A Nanobody Against the MPN Domain of HEAR2468

The target is the MPN domain of UPF0758 protein HEAR2468 from *Herminiimonas arsenicoxydans*, and the binder is a nanobody of 122 residues. Structures and outcomes alike were computed by a structure prediction model, so every effect on binding is a reasonable guess, not a measurement. Residues are numbered sequentially along each chain.

Target sequence: ALNSPQAVKQYLQLLLSGRAYESFVILFLDVKNRLIVCDEMFRGTLTHTSVYPREIVKAALGHNAASVILAHNHPSGTPEPSAADQTLTQALKQALMLIDVRVLDHFVVAGKQVYSFAEQGQL
Starting design: QVQLQESGGGLVQAGGSLRLSCAASGTILSDNLNGWYRQAPGKERELVASILDPRNIKYADSVKGRFTISRDNAKNTVYLQMNSLKPEDTAVYYCAVYPFRPPPGSPRYLYWGQGTQVTVSS

Folding the sequences together gives this model.
Amino acid sequence: ALNSPQAVKQYLQLLLSGRAYESFVILFLDVKNRLIVCDEMFRGTLTHTSVYPREIVKAALGHNAASVILAHNHPSGTPEPSAADQTLTQALKQALMLIDVRVLDHFVVAGKQVYSFAEQGQL
Amino acid sequence: QVQLQESGGGLVQAGGSLRLSCAASGTILSDNLNGWYRQAPGKERELVASILDPRNIKYADSVKGRFTISRDNAKNTVYLQMNSLKPEDTAVYYCAVYPFRPPPGSPRYLYWGQGTQVTVSS
Repeated sequence: ALNSPQAVKQYLQLLLSGRAYESFVILFLDVKNRLIVCDEMFRGTLTHTSVYPREIVKAALGHNAASVILAHNHPSGTPEPSAADQTLTQALKQALMLIDVRVLDHFVVAGKQVYSFAEQGQL
Repeated sequence: QVQLQESGGGLVQAGGSLRLSCAASGTILSDNLNGWYRQAPGKERELVASILDPRNIKYADSVKGRFTISRDNAKNTVYLQMNSLKPEDTAVYYCAVYPFRPPPGSPRYLYWGQGTQVTVSS
């Protein structure tokens, strides 16, 4: 169960740590914050033009999600988000607002480190 | 460059109907995510309805069965048909669009109209 930020970080570390490429995943959650599904939405260098907000909106509607957690990894081992990561996060928040789906956090996995946008006041 | 113009608001008695329109320029509504929001005095702005395409529409629970969102692609206009109106529906109604391909050089991904007042008297 993903009932705490630490449980989520551990799950994402297991899922994303050690990958040689960047992957962008979304945890779709129901109204009780239970995991509906974890979908890998993109592989490769993240930009606002390489992640498809239309498909994310469709997926959120299709799963009847109430909220999402965003996550990706940095194979470089640097946990801090790039400017592109920050831009993408804002773009997705705005798209999902129009369907009343809350972005709860965005995590960046870099080796054994996990960065949280929410904990750093960047969400 | 993206402009959204709402119309169709006004004063109506409880149980009545209104149809709101939002005409867009500078973007094509059918290619993008569209929504209607409302804000009553002293309350936060809330989603009323959104449309991605005819198979992907979302309504707030408070309006389901009474309101219908639709889009006329030829007129580049999104509508909100509001039936069985209640005093609780009184608010300024805002049209919104999220362009999946934002205009070059734009600092914004979400655009809003100026709003149109709906007042439902008891």

In its modelled pose, the starting design lay across two helical stretches of the target, Pro53 to Leu61 and Ala91 to Ile99. Leu33 in CDR1 sat among the target's Val57, Ala95, Leu98 and Ile99. In CDR2, Leu52 lay on Lys58, while Lys58 of the binder reached Leu61 and Ile99. The long CDR3 supplied Tyr98, Phe100 and Leu110, which covered Pro53, Arg54 and the helix from Ala91 to Leu98. Tyr37 and Leu47, both framework residues, closed the edge near Leu98. Each trial below was compared with the best design so far, the baseline.

Trial 1. The edit was phenylalanine in place of Tyr98, near the start of CDR3. It outperformed the starting design in silico and became the baseline. Tyr98 had touched the target's Pro53, Ala91, Gln94 and Ala95, and its side chain had hydrogen-bonded to the backbone of Ala91. Phe98 gave up that bond and the Pro53 contact but kept the other three. Presumably the aromatic ring mattered more here than the hydroxyl, which is costly to bury on a largely nonpolar surface.

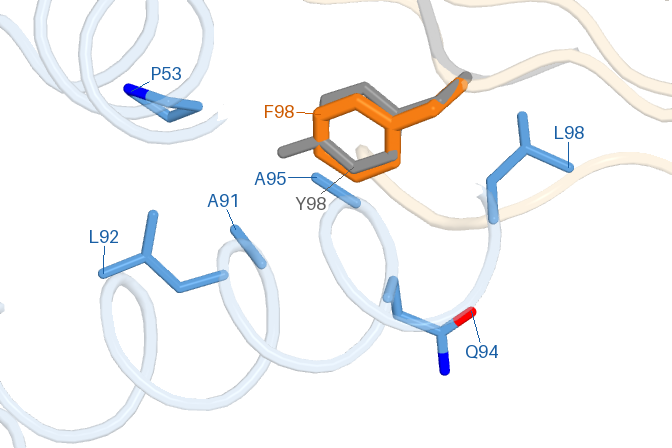
Phenylalanine in place of Tyr98, with the old side chain in gray, the new one in orange and target residues, including Ala91, Gln94 and Ala95, in blue. In every panel, a dashed line is a polar contact in that particular model; the text goes by what most predictions agree on, which may be fewer bonds.

Trial 2. Two CDR3 edits were made together: tyrosine in place of Arg101 and tyrosine in place of Arg108. The pair came out level with the baseline in the prediction and was not carried forward. Arg101 had no lasting contact with the target, and Tyr101 only grazed Arg54. Arg108 had rested on Ala91; Tyr108 covered Pro53 as well. Meanwhile the binder's Tyr109 lost its contact with Gln94, which may have offset the small gain.

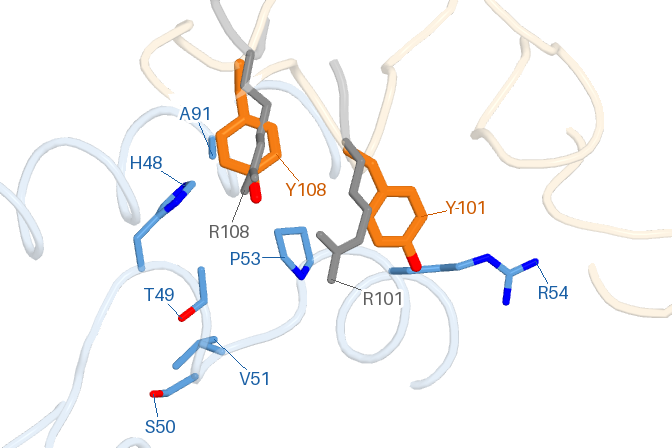
Tyrosine in place of Arg101 and of Arg108, with target residues Pro53, Arg54 and Ala91.

Trial 3. Isoleucine in place of Leu52, in CDR2, was combined with glutamine in place of Leu110, late in CDR3. The double edit fell far behind in the prediction, and the baseline stood. Leu52 had lain against the target's Lys58. Leu110 had contacted Gln94, Met97 and Leu98, with a hydrogen bond from its backbone to Gln94. The model could not settle on a pose for the variant. Glutamine's polar side chain may have suited Met97 and Leu98 poorly, but the two edits cannot be separated.

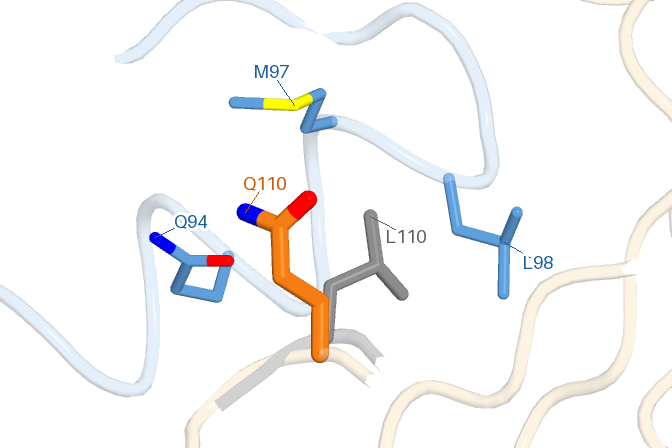
Glutamine in place of Leu110, laid onto the earlier design's pose, with target residues Gln94, Met97 and Leu98.

Trial 4. Here tryptophan in place of Leu33, in CDR1, came with methionine in place of Lys58, in CDR2. This pair underperformed in silico by a wide margin and was dropped. Leu33 had nestled among Val57, Ala95, Leu98 and Ile99 of the target. The binder's Lys58 had touched Leu61 and Ile99, and its side chain had hydrogen-bonded to the backbone of Ile99. Methionine cannot make that bond, and tryptophan is much bulkier than leucine. Either change could have hurt; no reliable pose emerged to show which.

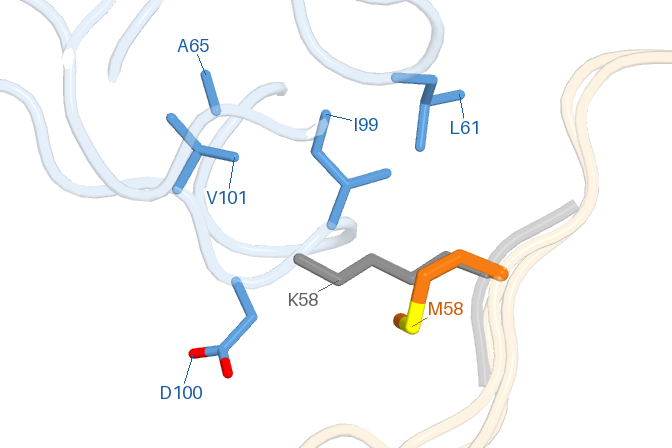
Methionine in place of the binder's Lys58, laid onto the earlier design's pose, with target residues Leu61, Ile99 and Asp100.

Trial 5. Tyrosine in place of Arg101 was tried alone. It neither outperformed nor underperformed the baseline in silico, and the baseline kept its arginine. The new ring brushed Arg54 of the target, where the arginine had made no steady contact. So slight a touch probably added little.

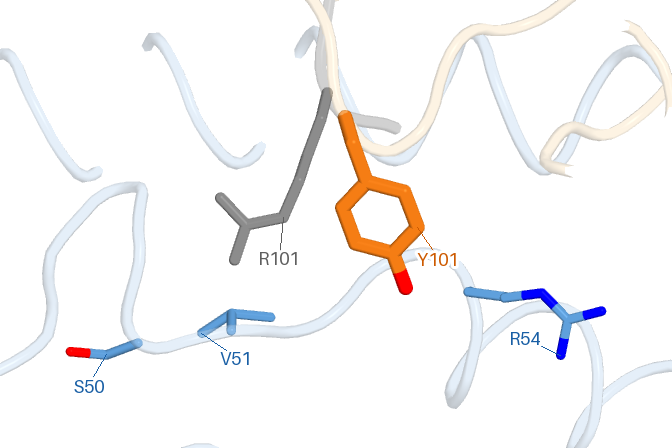
Tyrosine in place of Arg101, with target residues Ser50, Val51 and Arg54.

Trial 6. The edit was threonine in place of Leu110. Alone, it came out far behind in the prediction and was not kept. The leucine had covered Gln94, Met97 and Leu98, and its backbone had hydrogen-bonded to Gln94. Threonine is smaller and more polar, but with no dependable pose for the variant, the contacts do not explain the size of the drop.

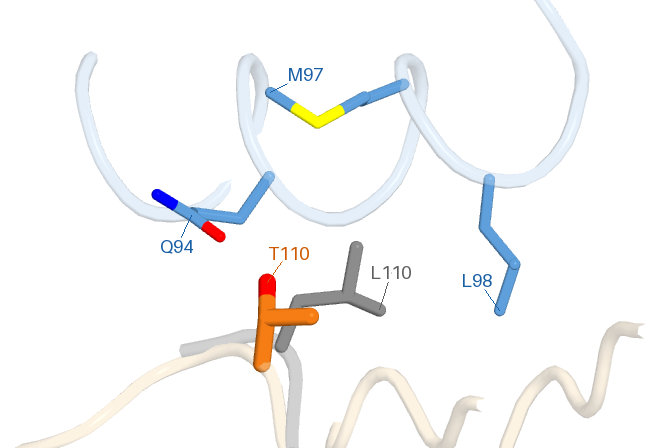
Threonine in place of Leu110, laid onto the earlier design's pose, with target residues Gln94, Met97 and Leu98.

Trial 7. Threonine in place of Leu110 returned, now accompanied by asparagine in place of Arg101. Together they outperformed the baseline in silico, and both were carried forward. Thr110 kept the backbone hydrogen bond to Gln94, added one from its side chain, and still touched Leu98, though not Met97. The binder's Trp112 also gained contact with Leu98, while Tyr37 lost its hydrogen bond to the backbone of Met97 and Arg108 left Ala91. Threonine's hydroxyl plausibly suited the polar Gln94. Yet threonine had failed beside Arg101, so the pairing mattered, and Asn101, which made no steady contact itself, does not reveal why.

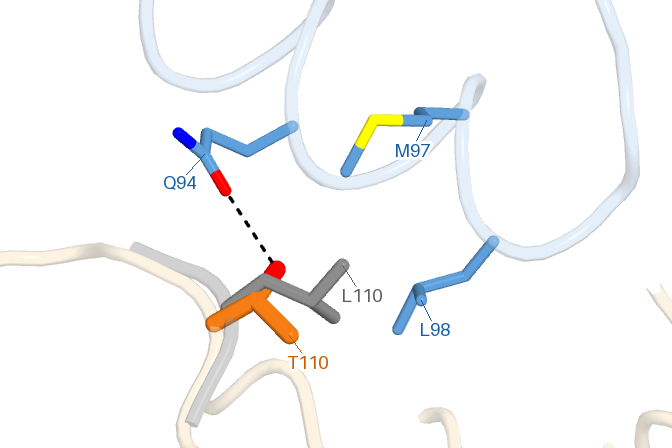
Threonine in place of Leu110, with target residues Gln94, Met97 and Leu98.

Trial 8. Position 101 changed again, with tyrosine in place of Asn101. The prediction put this variant far behind, and asparagine stayed. Tyrosine had been neutral here when residue 110 was leucine; beside Thr110 it left the model without a convincing pose. Since Asn101 had no lasting contact to lose, the interface offers no direct explanation. The tolerance of this position evidently depended on the rest of the loop.

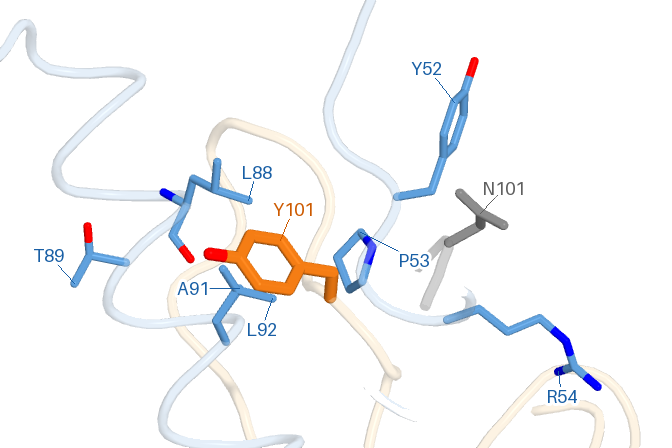
Tyrosine in place of Asn101, laid onto the earlier design's pose, with target residues Pro53, Arg54 and Ala91.

Trial 9. Two leucines went into CDR3, one in place of Phe98 and one in place of Thr110. The variant underperformed badly in silico, leaving the baseline unchanged. Leu98 of the binder still met Gln94 and Ala95 but lost Ala91. Leu110 regained Met97 and kept the target's Leu98, at the price of both hydrogen bonds to Gln94. Leu33 also lost Ala95, and Leu52 lost Val57. Leucine offers neither an aromatic ring nor a hydroxyl, so either substitution may have contributed.

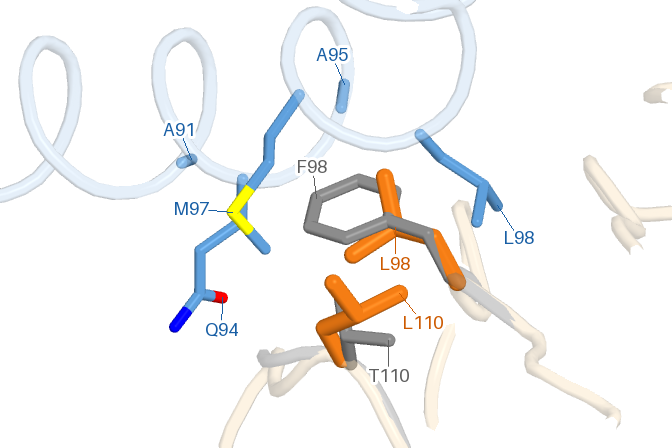
Leucine in place of Phe98 and of Thr110, with target residues Ala91, Gln94, Ala95 and Met97.

Trial 10. Serine in place of Val97 was joined by tyrosine in place of Arg108, both in CDR3. The pair came out ahead in the prediction and formed the new baseline. Residue 97 grazed the target's Leu98 before and after. Arg108 had only skimmed Pro53 and Ala91, whereas Tyr108 settled on Thr87 and Ala91 and its backbone hydrogen-bonded to Gln94. A backbone hydrogen bond to Arg54 passed from Asp31 to Leu52. The tyrosine's broad ring probably covered this patch better than a charged arginine, but serine's share was not isolated.

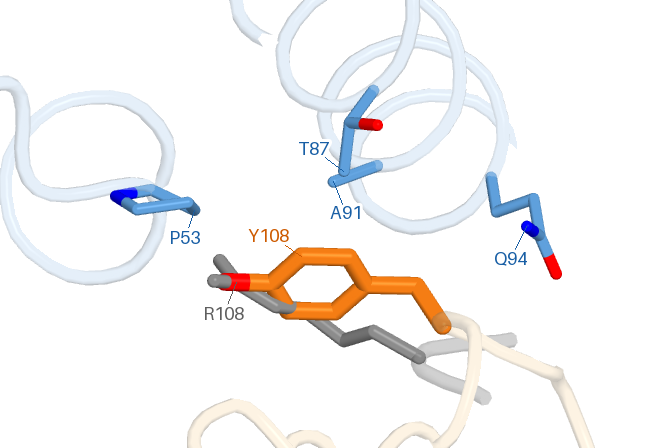
Tyrosine in place of Arg108, with target residues Pro53, Thr87, Ala91 and Gln94.

Trial 11. Valine in place of Leu52 was the next edit. It matched the baseline in the prediction, and leucine was retained. Leu52 had covered Arg54, Val57, Lys58 and Leu61 of the target, with a backbone hydrogen bond to Arg54; the smaller valine held only Lys58. New contacts arose from Asn56 to Lys58, Phe98 to Leu98 and Tyr108 to Pro53, and these may have balanced the loss.

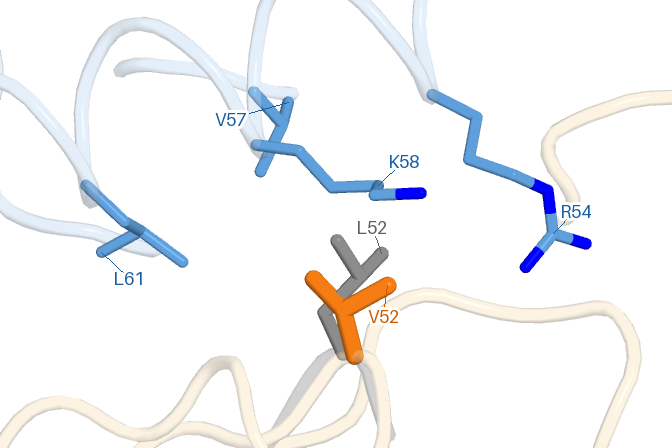
Valine in place of Leu52, with target residues Arg54, Val57, Lys58 and Leu61.

Trial 12. Glycine in place of Ser30, in CDR1, was paired with threonine in place of Tyr108. The result was far behind the baseline in the prediction, and neither edit was kept. Ser30 had merely grazed Arg54, and Gly30 did not touch it. Thr108 lost Thr87, Ala91 and the backbone hydrogen bond to Gln94, Leu52 lost its bond to Arg54, and the whole binder shifted. Threonine was probably too small to replace the aromatic ring, although the glycine cannot be cleared of blame.

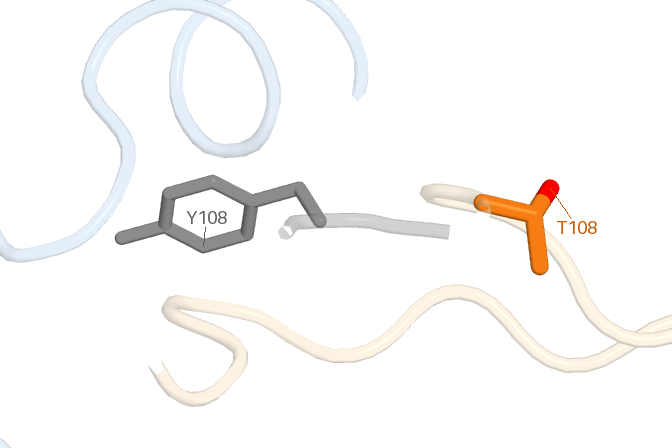
Threonine in place of Tyr108, with the old binder laid onto the new pose and no target residue close enough to be drawn.

Trial 13. Asparagine in place of Tyr109, in CDR3, made no real difference in silico, so tyrosine remained. Both side chains only skimmed Gln94 of the target. With so little contact at stake, the loss of an aromatic ring probably mattered little.

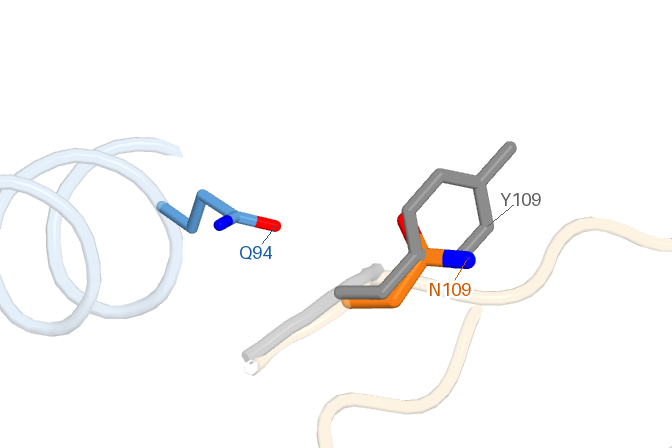
Asparagine in place of Tyr109, with target residue Gln94.

Trial 14. Phenylalanine in place of Leu33 underperformed the baseline in silico by a large margin and was discarded. The ring kept Val57, Leu98 and Ile99 but lost Ala95. Around it, Leu47 let go of Asp100, Leu52 of Val57, and the binder's Lys58 of Ile99. Phenylalanine is bulkier than leucine, and the likely inference is that this site had no room to spare.

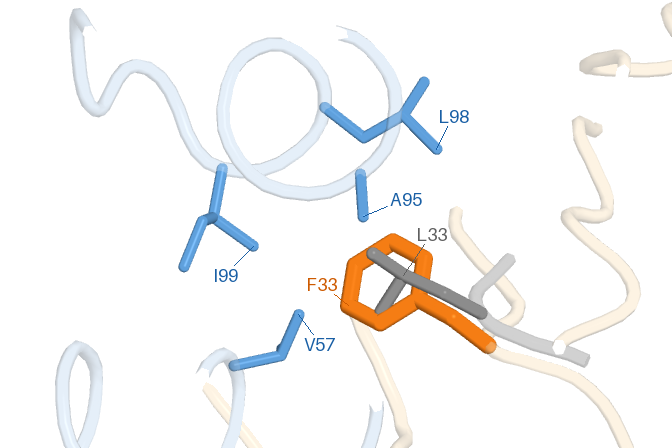
Phenylalanine in place of Leu33, with target residues Val57, Ala95, Leu98 and Ile99.

Trial 15. Histidine in place of Leu33 also came out far behind in the prediction, and the leucine stayed. Val57, Ala95, Leu98 and Ile99, which the leucine had touched, are all nonpolar. Histidine's polar ring was probably a poor match for them, and no trustworthy pose resulted.

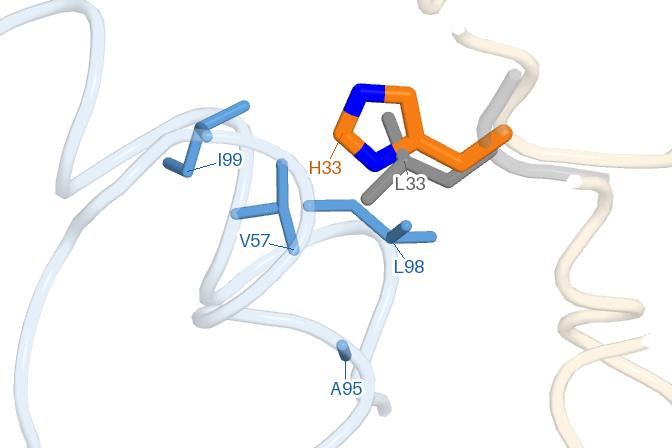
Histidine in place of Leu33, with target residues Val57, Ala95, Leu98 and Ile99.

Trial 16. Tyrosine in place of Phe98 was combined with arginine in place of Tyr108. The pair came out behind in the prediction, though not by the widest margin, and the baseline held. Tyr98 regained a side-chain hydrogen bond to the backbone of Ala91 and stayed on Gln94 and Ala95. Arg108 merely skimmed Pro53, Ala91 and Gln94, losing Thr87 and the backbone bond to Gln94, while Thr110 lost its side-chain bond to Gln94. One recovered hydrogen bond apparently did not repay those losses, but the edits were not tested apart.

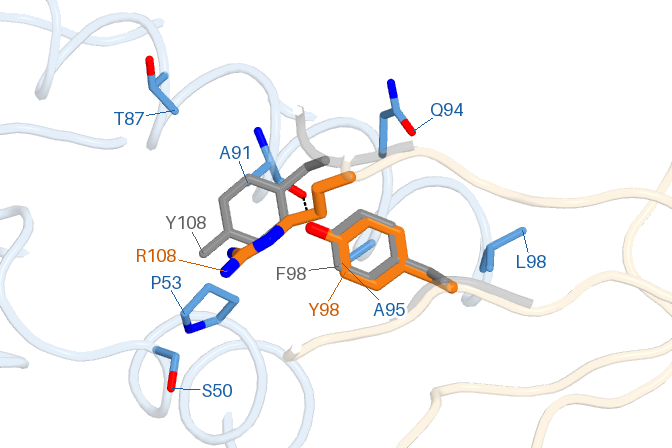
Tyrosine in place of Phe98 and arginine in place of Tyr108, with target residues Pro53, Thr87, Ala91 and Gln94.

The best design overall was the one that emerged from trial 10, carrying Ser97, Phe98, Asn101, Tyr108 and Thr110. It far outperformed the starting design in silico.

Final design: QVQLQESGGGLVQAGGSLRLSCAASGTILSDNLNGWYRQAPGKERELVASILDPRNIKYADSVKGRFTISRDNAKNTVYLQMNSLKPEDTAVYYCASFPFNPPPGSPYYTYWGQGTQVTVSS

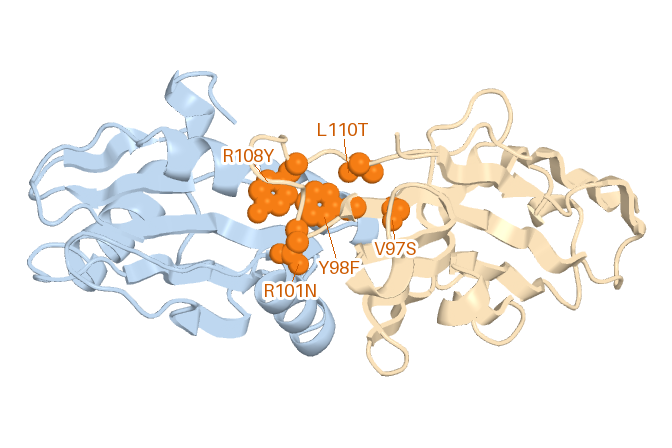
The whole final complex, with the target in pale blue, the binder in pale orange and the side chains that differ from the start as orange spheres.

What this target wants from a binder, as far as the predictions show, is a compact nonpolar core with a few well-placed polar contacts. They favor leucine at position 33, against Val57, Ala95, Leu98 and Ile99; phenylalanine and histidine each fell far behind there, as did tryptophan alongside a second edit. At position 98 they favor an aromatic side chain without a hydroxyl, on Ala91, Gln94 and Ala95. Tyrosine at 108 suits Thr87 and Ala91, though its benefit appeared only together with Ser97. Threonine at 110 can bond to Gln94, but it was favored only with Asn101 beside it, so these two are best treated as a unit.

Position 52 accepted valine in place of leucine, and 109 accepted asparagine. Lysine at 58 bonds to the backbone of Ile99 and is worth keeping, although its replacement was tested only alongside Trp33. Leu47, Phe100 and Trp112 also touch the target but were never varied, so their importance rests on contacts alone. The predictions advise against bulky or polar rings at 33, and against judging a CDR3 edit without regard to its neighbors.